Student: Ribosome-binding factor A from Verrucomicrobiota offers a site where greasy side chains and exposed strand backbone lie among charged helices. How does a binder cover the greasy parts while satisfying the polar ones?

The target: MTTRAIRVSEVIRRELSWCFQREVELEGLVLTISAVETSADLKEASIFVSLFDASIPEENLLMILNRHRNEWQKWIGKRLQSKFTPRLTFKIDNSLDRGDRVLRLIEELDKETNTDS

The starting minibinder, 65 residues long: SPFRRRLRRLLRLYRRFIRYARRLVGVGDDVDEDEVIARATAESDSARKLNKFFANAFYDMELAQ

Folding the sequences together gives this model.
Amino acid sequence: MTTRAIRVSEVIRRELSWCFQREVELEGLVLTISAVETSADLKEASIFVSLFDASIPEENLLMILNRHRNEWQKWIGKRLQSKFTPRLTFKIDNSLDRGDRVLRLIEELDKETNTDS
Amino acid sequence: SPFRRRLRRLLRLYRRFIRYARRLVGVGDDVDEDEVIARATAESDSARKLNKFFANAFYDMELAQ
Repeated sequence: MTTRAIRVSEVIRRELSWCFQREVELEGLVLTISAVETSADLKEASIFVSLFDASIPEENLLMILNRHRNEWQKWIGKRLQSKFTPRLTFKIDNSLDRGDRVLRLIEELDKETNTDS
Repeated sequence: SPFRRRLRRLLRLYRRFIRYARRLVGVGDDVDEDEVIARATAESDSARKLNKFFANAFYDMELAQ
């Protein structure tokens, strides 16, 4: 990414983190932004979102995020020093899935062996 | 508050991750968390991915304050 694209990505990440925290539809979900990739022409940005567990289907998470995209683009646009507000595209980062499964297995083993407290 | 509920849930999950990491590297509560994480992430890809997730999640909470 170019220096301008890196700076725009940092603003987008910061502002979306703020927006996600205030969104009631995302309450109860444990998610994070794993990456923001802004195009060199600053017209598009891909937002990779990681969900800790499969508490909702990915399709439902994307539907929630896409419902707010225009509102969040407007919010971000007010905070950019650029002619363009990038069009946001939300994508699911599935790299954690195996790790979450391992954590659940360890928790189940703890319940079976740790019964004295 | 929604922020406080999210933080509490994130902290609960993080404590489970730290317990997992201690078991992975075979140490007790007397070893510092930073040392446990460093050793766990060096030997397990799952621990590395989980640690990255939690680092990003706490960073996002900081940004949202």

Tutor: Its first and third helices meet that surface, and each variant is compared with the best design so far. All structures and outcomes here are model predictions, not measurements, and real binding may differ.

Student: The binder's Phe3 rests against target Gln21. What does Phe3 to Glu do?

Tutor: Predicted affinity is about the same, so the starting design stays. Glu3 forms a salt bridge with target Arg22, which may offset the lost packing.

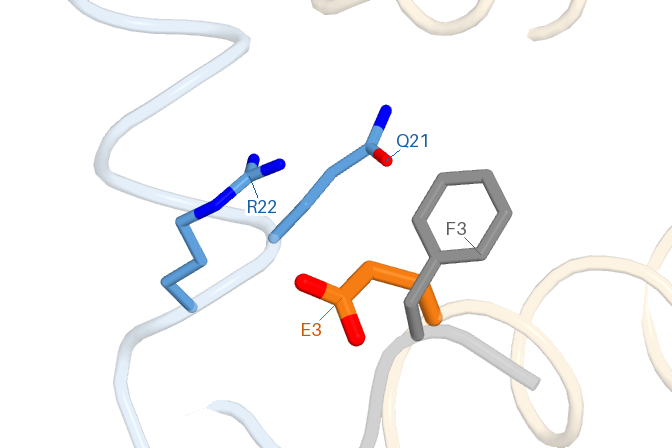
Phe3 to Glu near target Gln21 and Arg22, with the old side chain gray, the new one orange and target residues blue. Throughout, dashed lines are the polar contacts of just the one model drawn; the text goes by what most predictions agree on, which may be fewer bonds.

Student: And Phe3 to Leu with Asn56 to His? Asn56, in the third helix, lies against target Thr32 and makes a backbone hydrogen bond to it.

Tutor: That variant underperforms in silico. The model cannot place it reliably, so neither mutation can be singled out.

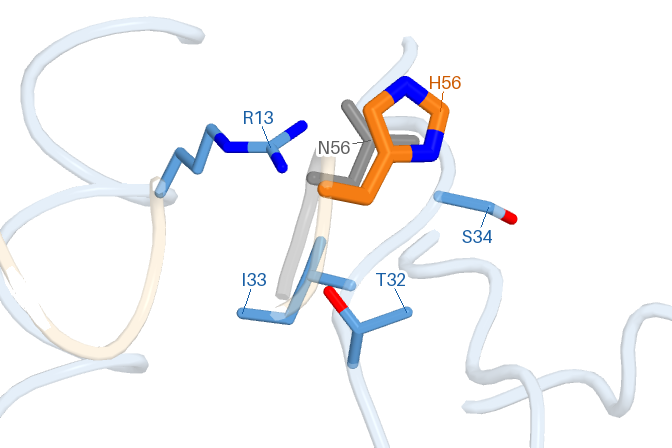
Asn56 to His near target Arg13, Thr32, Ile33 and Ser34.

Student: Tyr20, in the first helix, covers target Val102, Leu103 and Ile106. What about Tyr20 to Ile?

Tutor: It is less likely to bind, by the model, and its position on the target is uncertain. A short, branched side chain probably cannot span that hydrophobic patch as a ring does.

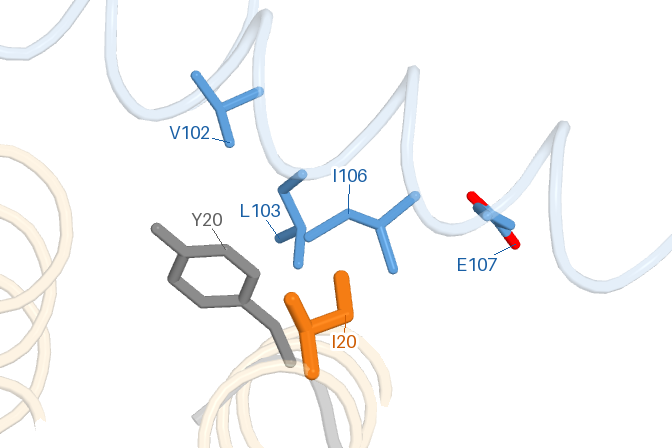
Tyr20 to Ile, laid onto the earlier design's pose, near target Val102, Leu103, Ile106 and Glu107.

Student: Met61, in the third helix, only grazes target Gln21. How does Met61 to Phe fare?

Tutor: Predicted affinity is higher, making this the best design so far. Phe61 packs against Gln21, and binder Ala64 gains contact with target Trp18. A flat, rigid ring plausibly covers the glutamine better than flexible methionine.

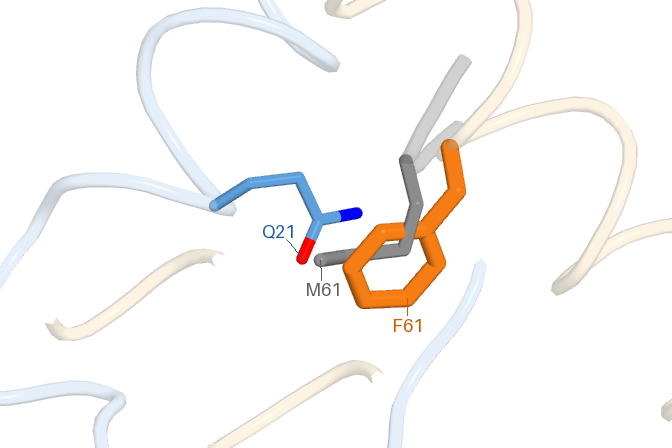
Met61 to Phe near target Gln21.

Student: Ala64 now touches target Ser17, Trp18 and Gln21, with a backbone hydrogen bond to Arg22. What follows from Ala64 to Ser?

Tutor: The variant underperforms in silico. Ser64 keeps Ser17 and Trp18 but loses the other partners. A hydroxyl may be costly to bury here, and serine favors a helix less than alanine.

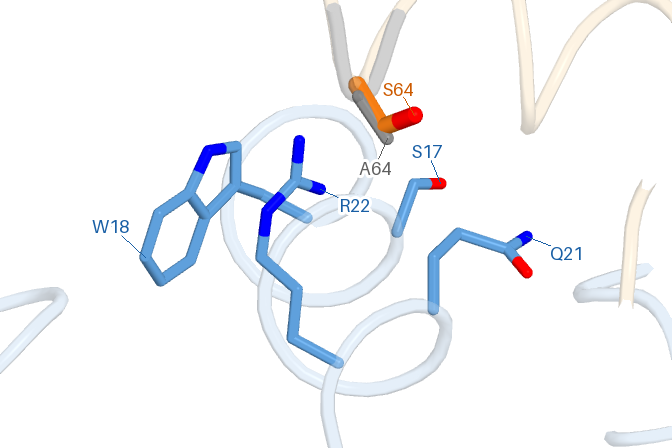
Ala64 to Ser near target Ser17, Trp18, Gln21 and Arg22.

Student: What about Ile18 to Leu with Ala21 to Leu? Neither first-helix residue consistently touches the target.

Tutor: By the model, this is more likely to bind, and both are carried forward. The leucines make no steady target contact either, but binder Pro2 now reaches target Glu27 and binder Phe17 reaches target Ile106, while some third-helix packing is lost. The pair may improve the binder's own core, though their contributions cannot be separated.

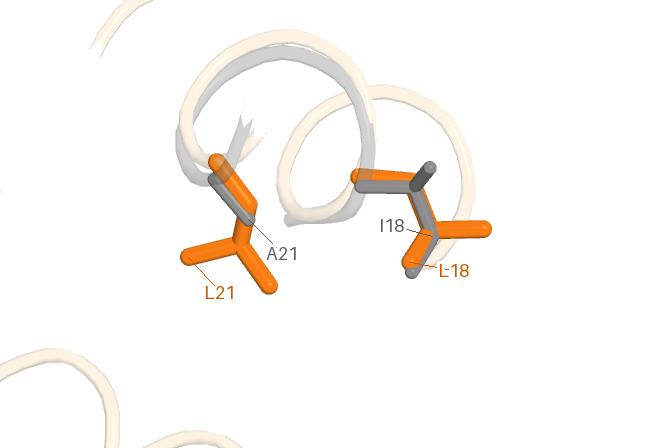
Ile18 to Leu and Ala21 to Leu, with no target residue close enough to draw.

Student: Leu13 sits on target Val30 and Phe52, and Phe61 on target Gln21. Suppose we take Leu13 to Phe and Phe61 to Leu?

Tutor: Predicted affinity is far lower, and no dependable complex emerges. A ring at 13 could crowd the strand, or losing the ring at 61 could be responsible.

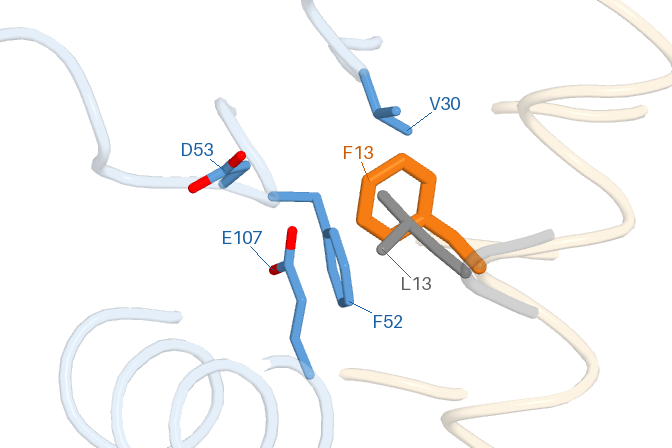
Leu13 to Phe near target Val30, Phe52, Asp53 and Glu107.

Student: Binder Arg9 contacts target Val30, bonds to the Gly28 backbone and pairs with Asp53. Binder Asp60 pairs with target Arg13 and bonds to Thr32 and the Ile33 backbone. What of Arg9 to His with Asp60 to Thr?

Tutor: It underperforms badly in silico, with no trustworthy placement. Both replacements largely give up a charge, so either polar network, or both, may fail.

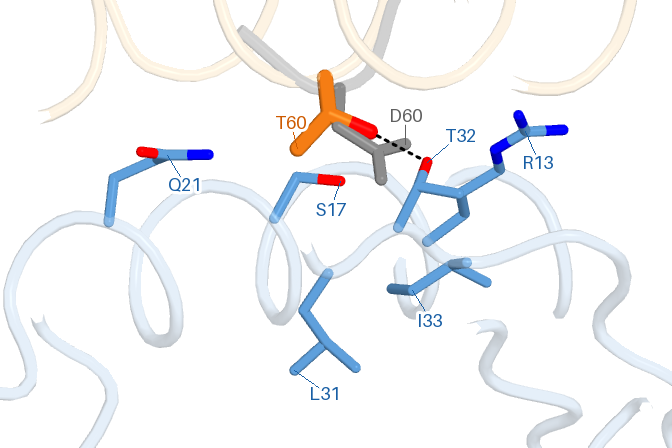
Asp60 to Thr near target Arg13, Ser17, Gln21, Leu31, Thr32 and Ile33.

Student: Arg5, early in the first helix, lies along target Glu27 and forms a salt bridge with it. And Arg5 to Met?

Tutor: Predicted affinity hardly moves, so Arg5 stays. Met5 still packs against Glu27, although binder Arg6 loses hold of target Leu26. This salt bridge seems dispensable, perhaps because water competes for it.

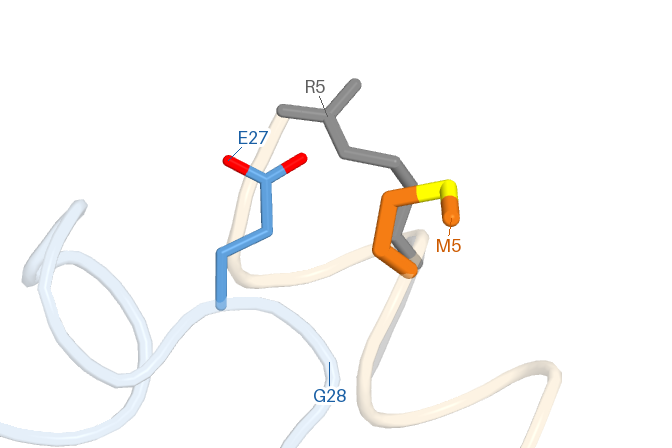
Arg5 to Met near target Glu27 and Gly28.

Student: Pro2 touches target Arg22 and Glu27, while Arg16 pairs with target Asp110. How about Pro2 to Tyr with Arg16 to Lys?

Tutor: The model rates this less likely to bind. Tyr2 contacts target Val24 and Glu27 but leaves Arg22, Lys16 switches to target Glu107, and binder Arg5 stops packing on Glu27. Either mutation could account for the decline.

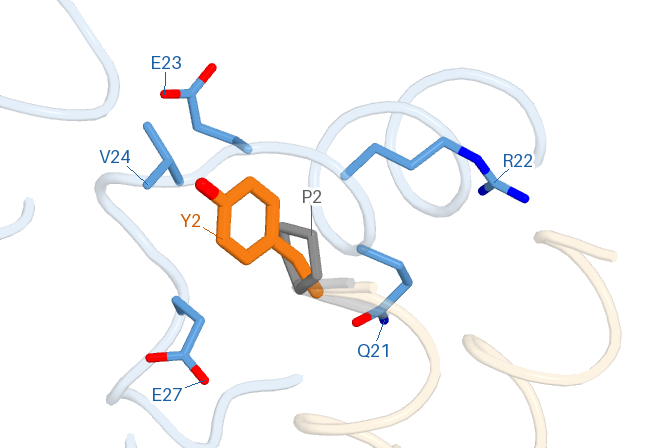
Pro2 to Tyr near target Gln21, Arg22, Glu23, Val24 and Glu27.

Student: Returning to the ring against target Gln21, what does Phe61 to Gln do?

Tutor: Predicted affinity falls sharply. Gln61 hydrogen bonds to Gln21, but binder Pro2 loses its contacts and binder Phe3 loses a backbone bond to Gln21. The ring may help seat the start of the first helix, which a polar link apparently cannot do.

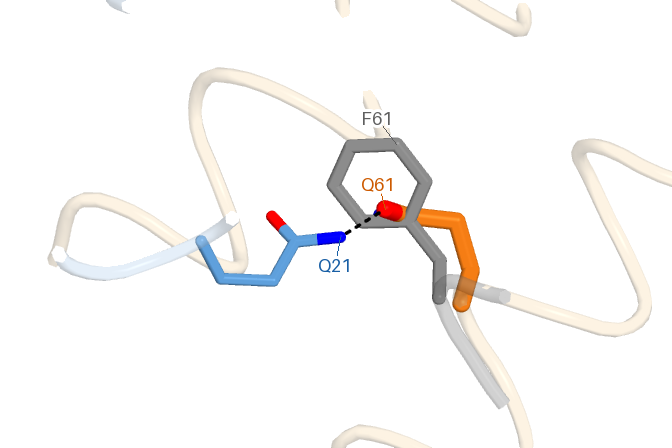
Phe61 to Gln near target Gln21.

Student: Phe17 packs against target Ile106, and Asp60 links target Arg13, Thr32 and Ile33. What about Phe17 to Tyr with Asp60 to Glu?

Tutor: This variant is much less likely to bind, by the model. Tyr17 only brushes target Leu103. Glu60 keeps the salt bridge and the Ile33 bond, but its hydrogen bond to Thr32 goes, as do the backbone bonds from binder Asn56 and Ala57. The longer acid may push the helix off the strand, and the new hydroxyl may also hurt.

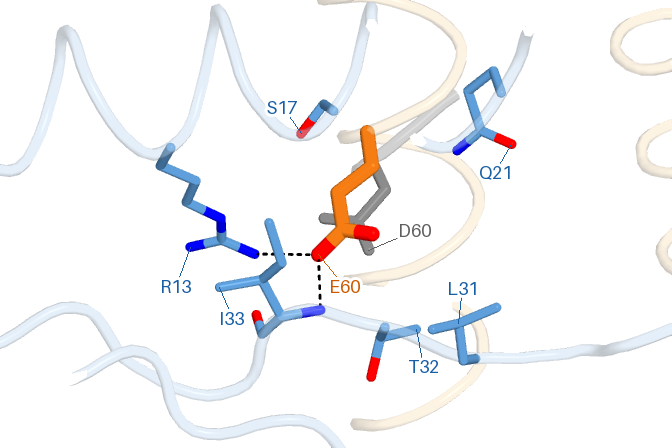
Asp60 to Glu near target Arg13, Ser17, Gln21, Leu31, Thr32 and Ile33.

Student: And Arg5 to Lys with Asn56 to Trp, where the old residues meet target Glu27 and Thr32, respectively?

Tutor: In silico, it underperforms. Lys5 preserves the salt bridge, and Trp56 keeps the Thr32 contacts while adding target Arg13. The contacts do not explain the loss.

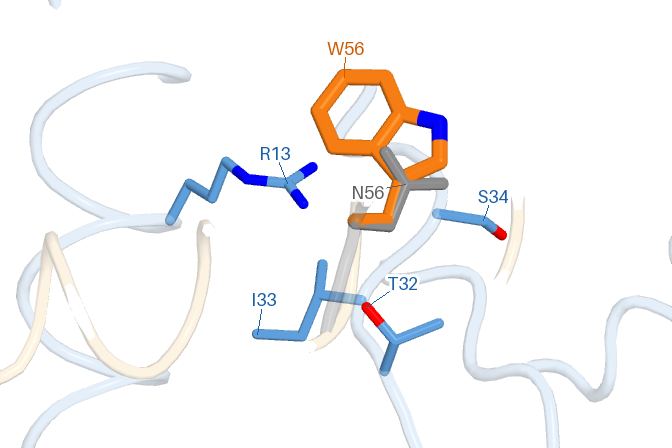
Asn56 to Trp near target Arg13, Thr32, Ile33 and Ser34.

Student: What happens with Pro2 to Ile, at the helix tip beside target Arg22 and Glu27?

Tutor: It outperforms in silico and becomes the best design so far. Ile2 keeps both partners and adds target Glu23 and Val24. Its branched hydrocarbon probably fits against the valine and the nonpolar stems of the charged residues.

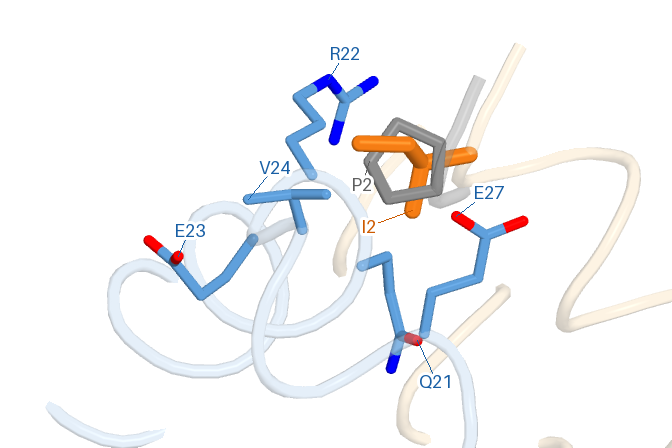
Pro2 to Ile near target Gln21, Arg22, Glu23, Val24 and Glu27.

Student: Ala64 currently contacts target Ser17, Gln21 and Arg22. How does Ala64 to Lys compare?

Tutor: Predicted affinity is far lower. Lys64 reaches target Glu15 for a salt bridge and touches Trp18, but the former contacts disappear and the first helix loosens near its start. Together with serine, this suggests a spot suited to something small and nonpolar.

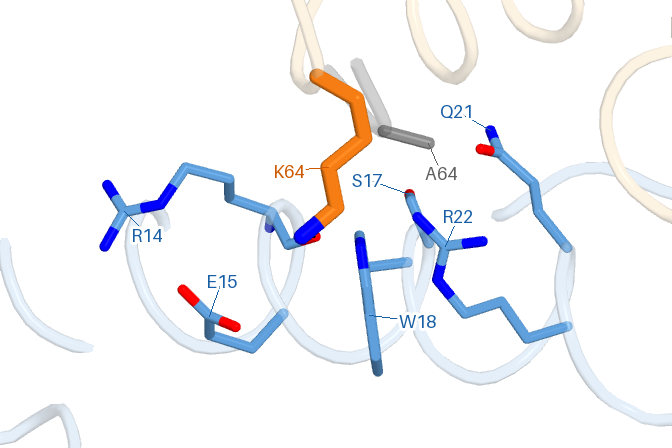
Ala64 to Lys near target Arg14, Glu15, Ser17, Trp18, Gln21 and Arg22.

Student: Tyr20 now touches target Val102, and Ser46, in the third helix, hydrogen bonds to target Asp100. What about Tyr20 to Trp with Ser46 to Asp?

Tutor: It is about as likely to bind, by the model, so neither is kept. Trp20 spreads across target Val102, Leu103 and Ile106, while Asp46 loses the hydrogen bond. A gain and a loss may cancel.

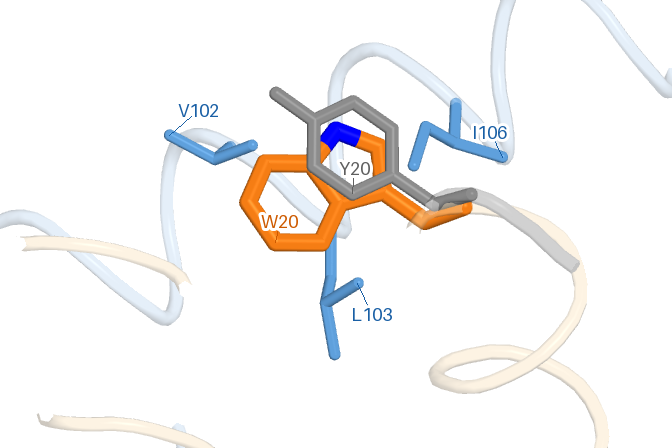
Tyr20 to Trp near target Val102, Leu103 and Ile106.

Student: Leu63, near the binder's end, lies against target Arg13 and Arg14. And Leu63 to Phe?

Tutor: It underperforms by a wide margin in silico. Phe63 touches only Arg14, and binder Ala64 loses target Ser17. The ring probably fits poorly against the arginine stems and shifts the helix end.

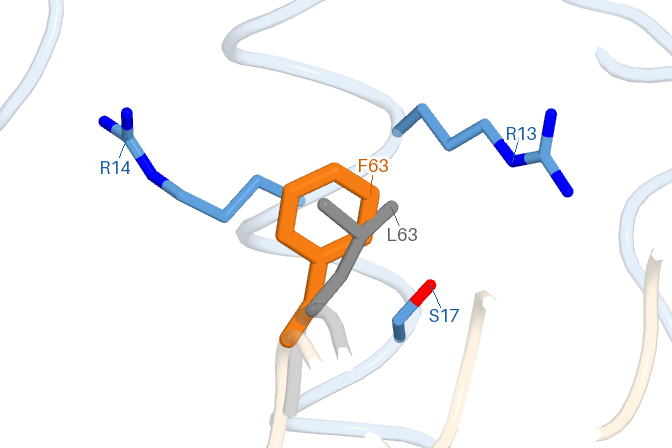
Leu63 to Phe near target Arg13, Arg14 and Ser17.

Student: Phe53 nestles among target Val30, Leu31, Thr32, Ser50, Phe52 and Leu96. What of Phe53 to Pro with Ala64 to Lys, beside target Ser17 and Gln21?

Tutor: Binding is far less likely, by the model, which finds no convincing arrangement. Proline removes the ring and probably disrupts the helix, but Lys64 alone already fares badly, so proline's share is unknown.

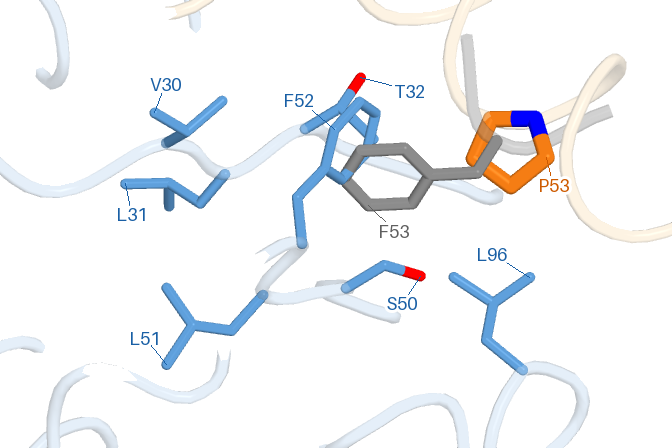
Phe53 to Pro near target Val30, Leu31, Thr32, Ser50, Leu51, Phe52 and Leu96.

Student: Leu13 touches target Val30, Phe52 and Asp110, and Asp60 still holds target Arg13, Thr32 and Ile33. What about Leu13 to Ile with Asp60 to Glu?

Tutor: Predicted affinity is lower. Ile13 keeps Val30 and Phe52 but loses Asp110. With Glu60, the same hydrogen bonds to Thr32 vanish again, which points toward the longer acid, although it is never changed alone.

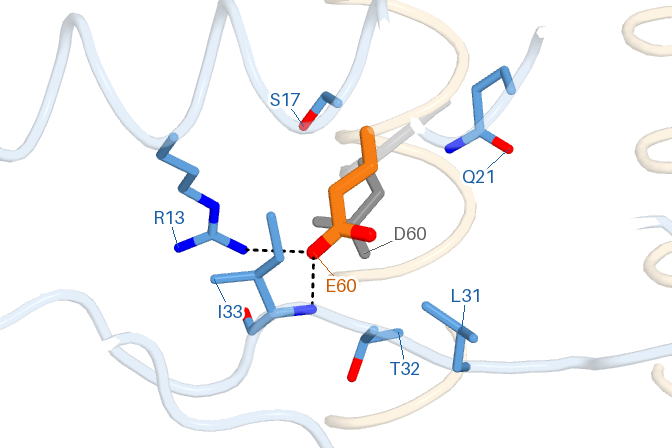
Asp60 to Glu near target Arg13, Ser17, Gln21, Leu31, Thr32 and Ile33.

Student: Which design comes out best overall?

Tutor: The one combining Pro2 to Ile, Ile18 to Leu, Ala21 to Leu and Met61 to Phe. Its predicted affinity is far higher than the starting design's, and the model is confident in its interface.

Its sequence: SIFRRRLRRLLRLYRRFLRYLRRLVGVGDDVDEDEVIARATAESDSARKLNKFFANAFYDFELAQ

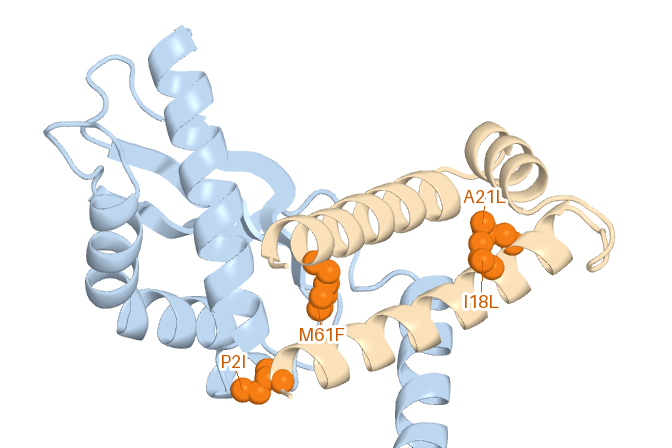
The final complex, with the target pale blue, the binder pale orange and side chains that differ from the start as orange spheres.

Student: So what does this target want from a binder?

Tutor: The predictions favor a hydrophobic center, with binder Leu13, Leu50 and Phe53 around target Phe52, and Phe17 and an aromatic residue at 20 on the helix bearing target Val102 and Ile106. Around that, they favor Arg9 by target Asp53 and the short Asp60 by target Arg13 and Thr32, although the evidence for both comes from paired mutations. At the edge, they favor Ile2 by target Val24, Phe61 on target Gln21, Leu63 on the arginine stems and a small Ala64. Within the binder, they favor Leu18 and Leu21 together.

They disfavor polar replacements at 61 and 64, a ring at 63 and a short branched residue at 20. A new salt bridge or hydrogen bond is not expected to help when it displaces snug packing.